Nanobody design against a spore coat protein U domain

The target was a spore coat protein U domain-containing protein from a Vulcanimicrobiota bacterium.

Target sequence: MHRPLATVLLLTALVVPATARARNVSRFGVNIISCVVNSNGGNLTNGVNLVYYNTHDSAATEVDFRVNYKGQHYLLIDKGTFTRGAQINHNLTNSLTGQPWYGPAPKLCRVERVYLANGTALY

Starting nanobody, numbered sequentially: QVQLQESGGGLVQAGGSLRLSCVASGRISSDSSLVWFRQAPGKERKFVAAILRGDTFYAESVKGRFTISRDNAKNTVHLQMNSLKPEDTAVYYCHSFNEYTNEQYWGKGTQVTVSS

The predicted pose of the binder on its target:
Amino acid sequence: MHRPLATVLLLTALVVPATARARNVSRFGVNIISCVVNSNGGNLTNGVNLVYYNTHDSAATEVDFRVNYKGQHYLLIDKGTFTRGAQINHNLTNSLTGQPWYGPAPKLCRVERVYLANGTALY
Amino acid sequence: QVQLQESGGGLVQAGGSLRLSCVASGRISSDSSLVWFRQAPGKERKFVAAILRGDTFYAESVKGRFTISRDNAKNTVHLQMNSLKPEDTAVYYCHSFNEYTNEQYWGKGTQVTVSS
Repeated sequence: MHRPLATVLLLTALVVPATARARNVSRFGVNIISCVVNSNGGNLTNGVNLVYYNTHDSAATEVDFRVNYKGQHYLLIDKGTFTRGAQINHNLTNSLTGQPWYGPAPKLCRVERVYLANGTALY
Repeated sequence: QVQLQESGGGLVQAGGSLRLSCVASGRISSDSSLVWFRQAPGKERKFVAAILRGDTFYAESVKGRFTISRDNAKNTVHLQMNSLKPEDTAVYYCHSFNEYTNEQYWGKGTQVTVSS
């Protein structure tokens, strides 16, 4: 049994001011606000729209997301410079060819790894 | 198990205002985000606004015009939409997401139509 791993990079980063405080943060210091299957009739059809923010003092340079869609696990990678408090809204797609993704959400969408500009990696 | 129900959509002229509400039928964890999405015909579903533990988040296209708020006592989230434009025309969906448990719920949507 094989699991396709996809590396997808969308170069457009949406940076907005975020609130300075969060009472509960994930152990990665990156919180997912929403993770929704990114589908329409003329766009990328096998990935997600991810909205998330970074609460670390250091900027995040890469956030790796584990997504389960119909029993398959994917690693979707977002690279950039995500300063503390920045809200990120990116479309991340599976670069491997395959069936389009449908429905509103995957079964699992979580942070798996974060790389910080200060050289720290969080697992 | 939890059902989300949107209300407050309708027809409005450009420059006008609408207030959307989303009521949950059961408990939504304080660790869950409450999110508004919208979808115009033939287009992808797009993030509009979210609230998580008092922090608010907005798509750039609506920032300064839309305000999200949550009433925990009434299990309700609101979207105040001001200075509406024809490009705001869409079905608006309420969504909740818990990043720790991955519990998710969706409403059925409410139509907003902004005429020029």

Every structure and binding effect described here was predicted by computation, not measured.

The first mutant combined R53P and F97W. Binder Arg53 grazed target Val25 and Asn31, while Phe97 rested against target Ile32. Computationally, this mutant bound far more weakly than the starting design, which remained the working design. Tryptophan still met Ile32, but the binder shifted, gaining backbone hydrogen bonds at target Pro106 and Lys107 and losing those at Ile32 and Ile33. The larger ring or the rigid proline could have displaced it.

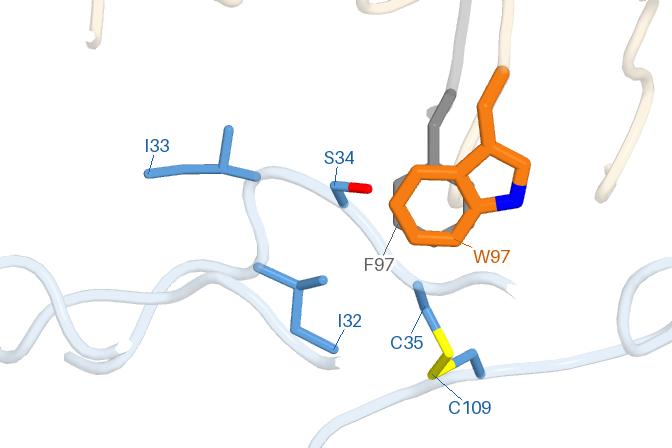
F97W near target Ile32 and Ile33, with the old side chain gray, the new one orange and target residues blue. Only one of the repeated predictions is pictured each time, with dashes for its possible hydrogen bonds; some don't hold up in repeat predictions, and the text doesn't count them.

Next came L52K and D55Y. Binder Leu52 brushed target Ile33 and Tyr53, and Asp55 brushed target Thr19, Ala22 and Tyr53. Predicted affinity was similar to the working design's, and neither change was kept. Lysine lay against Ile33, presumably through its hydrocarbon stem, while tyrosine found no lasting partner.

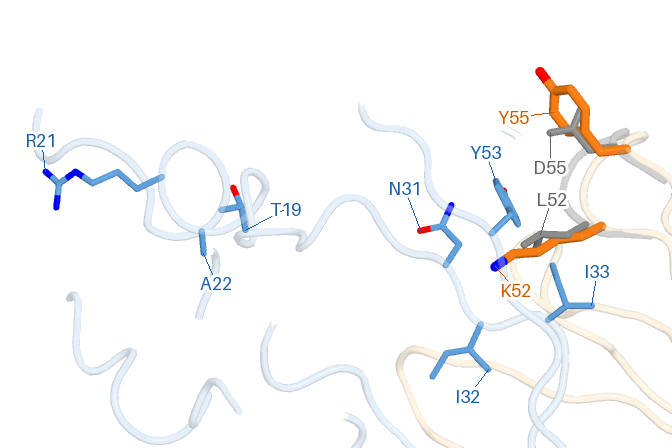
L52K and D55Y near target Ala22, Ile33 and Tyr53.

R53I and F57P replaced the binder's lightly engaged Arg53 and its Phe57, which lay against target Ile33, Tyr53 and Gln87. Following these changes, predicted binding was greatly reduced, and no reliable complex emerged. Proline removes the aromatic ring and constrains the backbone, either of which could have hurt.

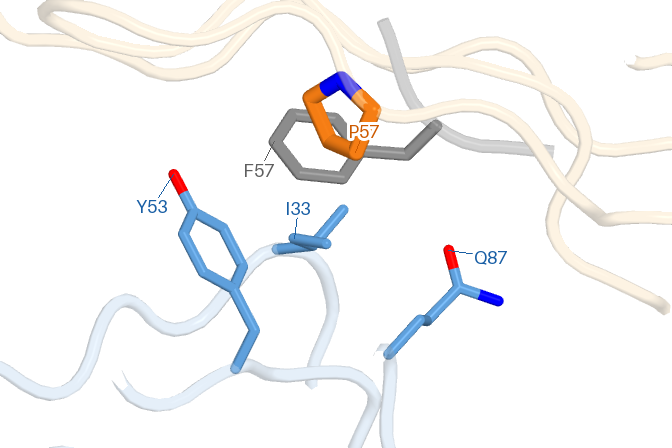
F57P near target Ile33, Tyr53 and Gln87.

A50L enlarged a binder alanine that just reached target Ile33, and D55N neutralized the peripheral Asp55. When both went in, predicted affinity fell steeply and the binder's placement became uncertain. Since position 55 had accepted tyrosine, crowding by leucine was the likelier cause.

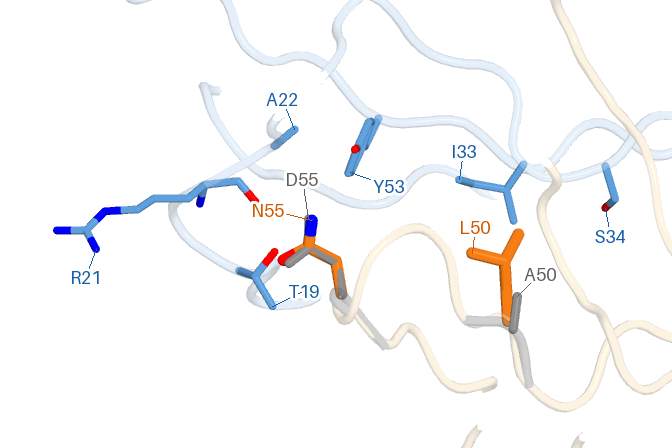
A50L and D55N near target Ile33 and Tyr53, overlaid on the earlier pose.

F57Y and F97W enlarged the binder's rings against target Ile33 and Ile32, respectively. With this pair, binding was likely to be far poorer, and no dependable pose was found. Both sites may have suited plain phenylalanine, though their effects could not be separated.

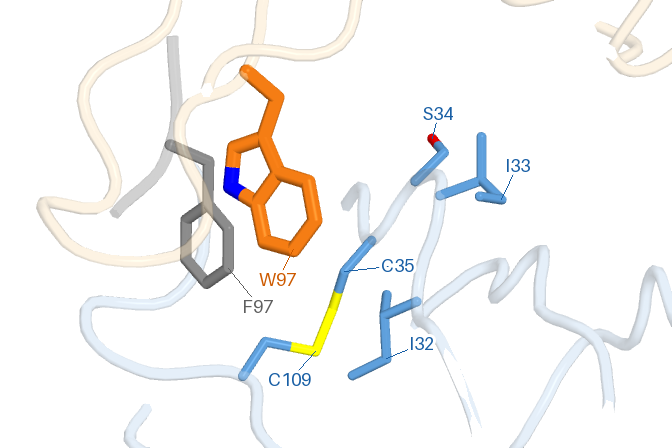
F97W near target Ile32, Ser34 and Cys35.

Another mutant paired A50L with F57Q, altering two binder residues beside target Ile33. With these applied, modelled binding was much weaker, without a trustworthy arrangement. Glutamine offers little of phenylalanine's flat, nonpolar surface, and leucine may again have been too large.

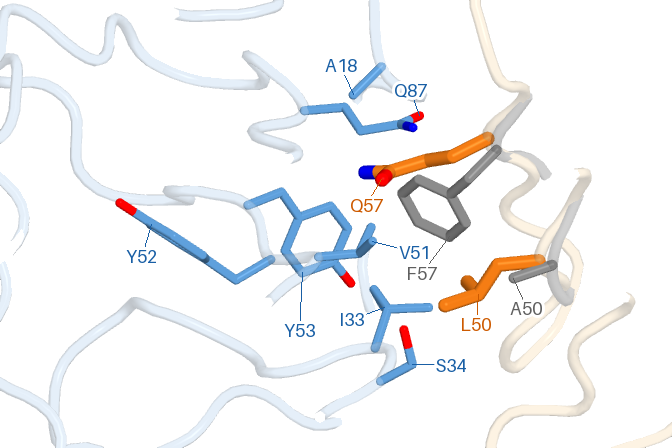
F57Q and A50L near target Ile33, Tyr53 and Gln87, overlaid on the earlier pose.

D31I changed a binder residue with no persistent target contact, and V35T changed one resting on target Ser34. Computationally, this mutant compared very unfavorably with the working design and had no convincing pose. Threonine adds polarity at nearly the same size, but the contacts did not explain so large a loss.

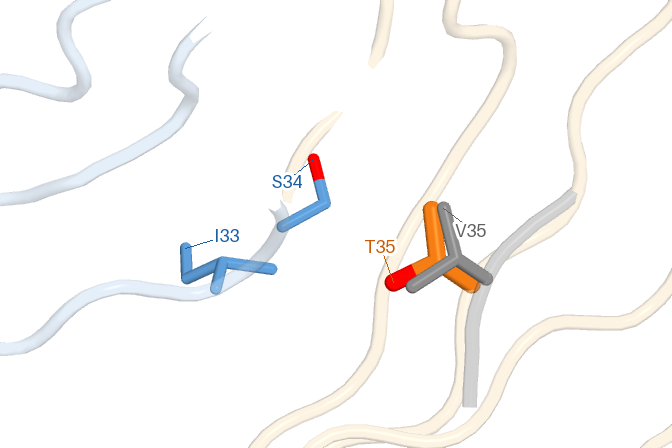
V35T near target Ile33 and Ser34.

F57Y was then combined with E99A. Binder Phe57 covered target Ile33, Tyr53 and Gln87, while Glu99 touched target Asn31 and hydrogen-bonded to the Ile32 backbone. Predicted affinity was far lower, with placement unresolved. Alanine cannot make that side-chain bond, although the added hydroxyl at 57 was also suspect.

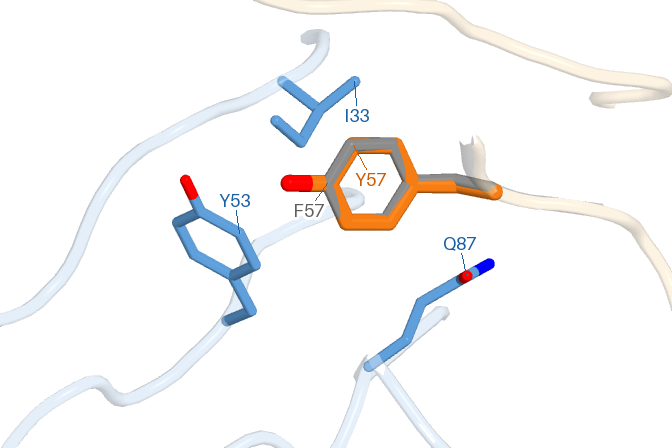
F57Y near target Ile33, Tyr53 and Gln87, overlaid on the earlier pose.

D55Y and E99L replaced the binder's peripheral aspartate and the glutamate bonded to target Ile32. Following these changes, predicted binding dropped sharply and no credible complex formed. D55Y had been tolerated alongside L52K, which pointed to leucine: it has bulk but cannot satisfy an exposed backbone group.

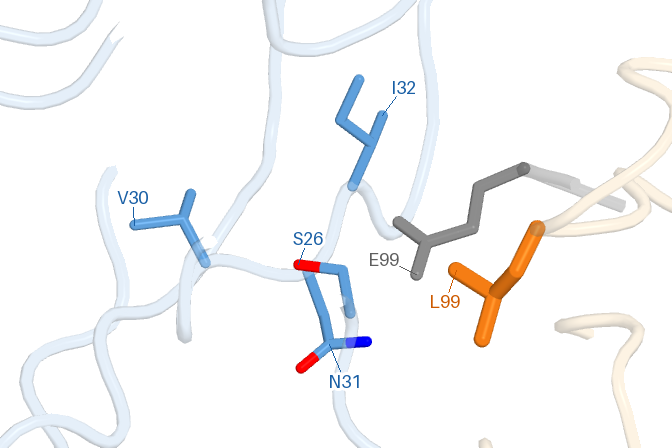
E99L near target Asn31 and Ile32, overlaid on the earlier pose.

Y100F and N102F both lay in the binder's CDR3 loop. Tyr100 skimmed target Asn24, Val25 and Ser26, while Asn102 touched target Leu108 and hydrogen-bonded to the Cys109 backbone. When both phenylalanines went in, predicted affinity rose, and this became the working design. Phe100 settled against Asn24 and Val25, Phe102 spread over Leu108, Cys109 and Arg110, and binder Phe97 gained contact with target Ile33. Broader nonpolar contact apparently outweighed the lost hydrogen bond.

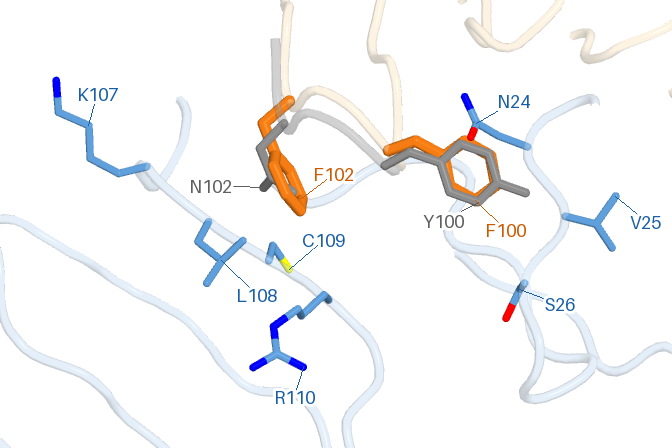
Y100F and N102F near target Asn24, Val25 and Leu108 to Arg110.

A59I and E99Q followed. Binder Ala59 grazed target Gln87, and Glu99 now hydrogen-bonded to both target Asn31 and the Ile32 backbone. With this pair, binding was expected to be better, and both changes were carried forward. Glutamine preserved those bonds without a charge, while isoleucine lightly touched Gln87 and Asn89. Elsewhere, hydrogen bonds to target Asn24 and binder Leu52's contact with target Ile33 disappeared, so the contacts did not readily explain the gain.

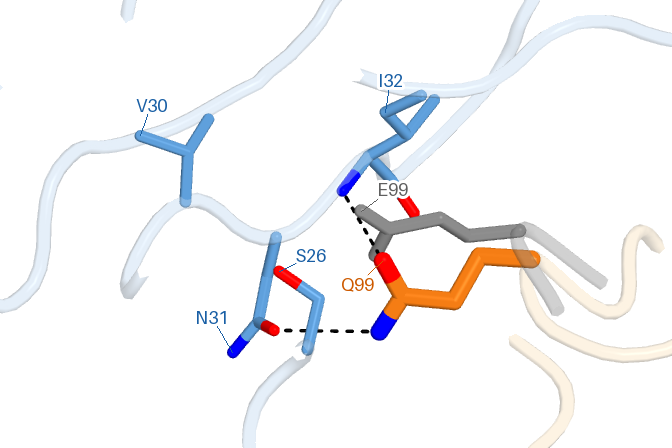
E99Q near target Asn31 and Ile32.

S33E and D55E introduced glutamates at binder Ser33, which nestled against target Ile33 and hydrogen-bonded to its backbone, and Asp55, which brushed target Tyr53. With these applied, predicted binding was greatly reduced and the pose was uncertain. A long, charged side chain probably fitted badly where serine had approached so closely.

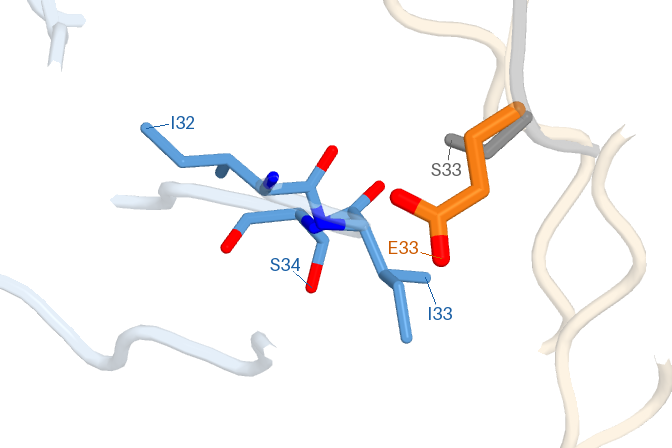
S33E near target Ile32, Ile33 and Ser34, overlaid on the earlier pose.

S33M and V35M altered the same binder serine and Val35, now only lightly touching target Ile33 and Ser34. Computationally, the mutant bound far less well than the working design, with no reliable placement. Methionine lacks serine's hydroxyl, and the longer side chains may have held the target strand away.

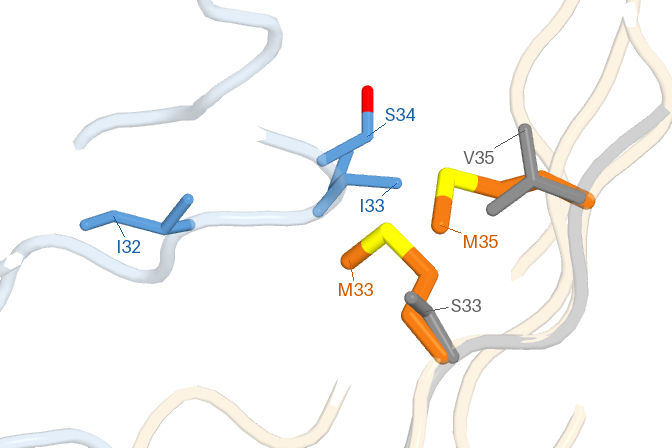
S33M and V35M near target Ile32 to Ser34, overlaid on the earlier pose.

H95F and Q104Y came next. Binder His95 skimmed target Ser34 and Val36, while Gln104 touched target Ala105 and hydrogen-bonded to the Pro106 backbone. Predicted affinity was much lower. The binder adopted a different pose, with Phe95 against target Thr97 and Tyr104 lacking a stable partner. The original site may have had no room for these rings.

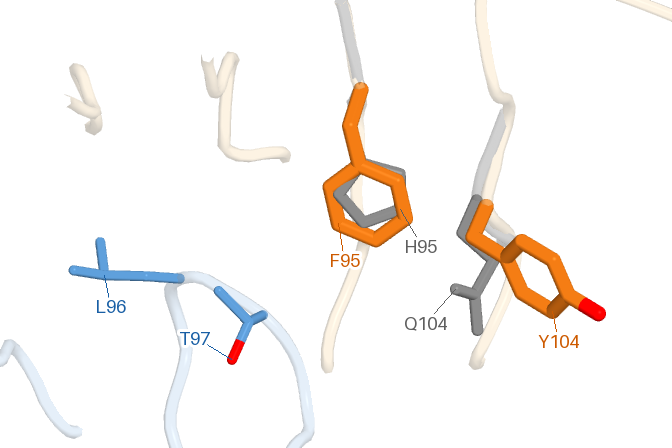
H95F and Q104Y near target Leu96 and Thr97, with the old binder overlaid on the new pose.

F100Y and F102G changed binder Phe100, then against target Val25 and Ser26, and Phe102, against target Leu108 to Arg110. Following these changes, predicted binding was reduced, and the working design stayed. Tyrosine only grazed Val25 and Ser26, and glycine scarcely reached target Lys107. This supported the value of the phenylalanine pair without showing which mattered more.

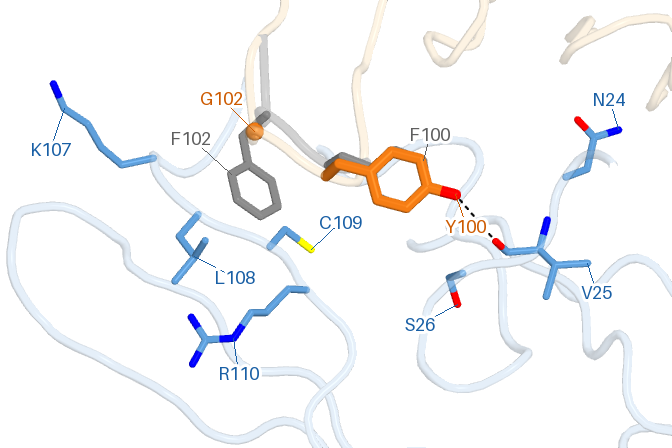
F100Y and F102G near target Val25, Ser26 and Lys107 to Arg110.

S33Y and F102Y put tyrosines at the binder serine bonded to target Ile33 and the ring covering target Leu108 to Arg110. When both went in, predicted affinity fell heavily and no dependable complex emerged. Excess bulk at 33 fitted the earlier results there, leaving the hydroxyl's effect at 102 unknown.

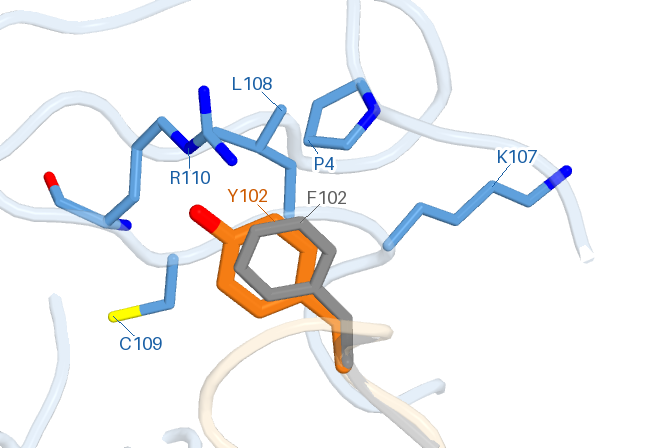
F102Y near target Leu108 to Arg110, overlaid on the earlier pose.

R53P and F57I replaced binder Arg53, now brushing target Ala22 and Arg23, and Phe57, still against target Ile33, Tyr53 and Gln87. With this pair, binding was likely to be far poorer. Isoleucine kept Ile33 and Gln87 but lost Tyr53, and proline made no lasting contact. Binder Phe97 picked up target Ile33, while Glu44 lost its bond to the target Asn40 backbone. Both the missing ring and a stiffened loop were plausible causes.

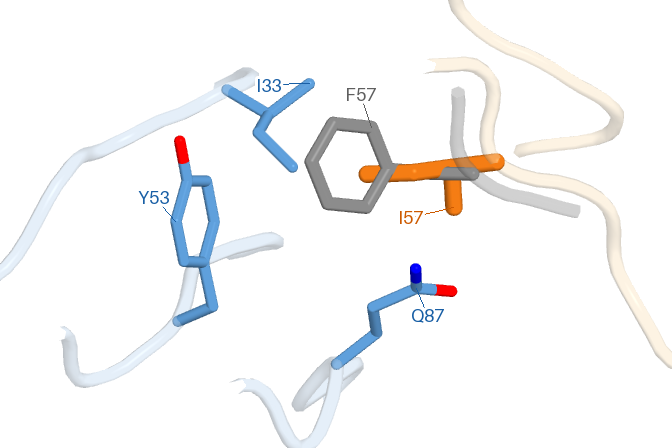
F57I near target Ile33, Tyr53 and Gln87.

F57V and Q99K altered that same binder ring and the glutamine bonded to target Asn31 and Ile32. With these applied, modelled binding was much weaker and the pose was unresolved. Valine presumably covered too little surface, and lysine, unlike glutamate or glutamine, cannot accept a side-chain hydrogen bond.

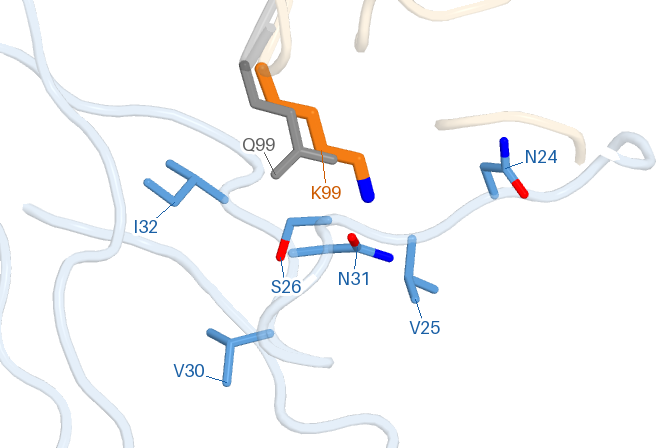
Q99K near target Asn31 and Ile32, overlaid on the earlier pose.

V35A and R53G shrank binder Val35, which grazed target Ile33 and Ser34, and Arg53, which grazed target Ala22 and Arg23. Computationally, this mutant compared favorably with the working design and replaced it. Neither new residue held a target contact, but binder Glu44 gained contact with target Asn38 and hydrogen bonds to Ser39. Less bulk or a more flexible loop may have let the binder seat better.

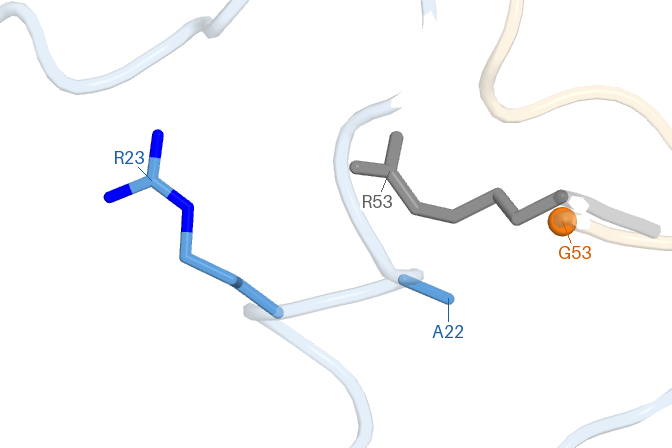
R53G near target Ala22 and Arg23.

That mutant was the best overall, carrying V35A, R53G, A59I, E99Q, Y100F and N102F. It had a confidently modelled interface and was predicted to bind far better than the start.

Final sequence: QVQLQESGGGLVQAGGSLRLSCVASGRISSDSSLAWFRQAPGKERKFVAAILGGDTFYIESVKGRFTISRDNAKNTVHLQMNSLKPEDTAVYYCHSFNQFTFEQYWGKGTQVTVSS

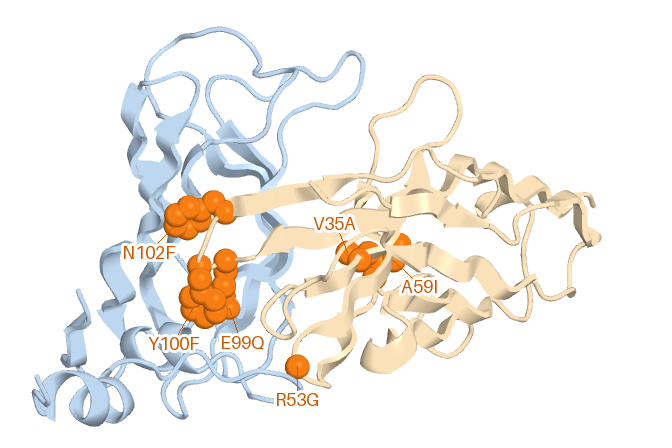
The final complex, with the target pale blue, the binder pale orange and changed side chains as orange spheres.

The predictions favored a binder that gripped the target strand from Asn31 to Val36. This meant a small hydrogen-bonding serine at binder position 33 and a hydrogen-bond acceptor, glutamine in the best design, at 99. They favored phenylalanine at binder 57 against target Ile33, Tyr53 and Gln87, at 97 against Ile32, at 100 near Asn24, and at 102 across Lys107 to Arg110. Binder Gln104 bonded to the target backbone, and the unchanged framework contributed Phe37, Phe47 and Trp106 for packing and Glu44 and Arg45 for hydrogen bonds around target Ser39.

They also favored small residues at binder 35, 50 and 53. They disfavored bulk at 33, any tested replacement of Phe57, tryptophan at 97, proline at 53, nonpolar or positive side chains at 99, and paired aromatic replacements at 95 and 104. Because every change was tested with a partner, each single-position preference remained an inference.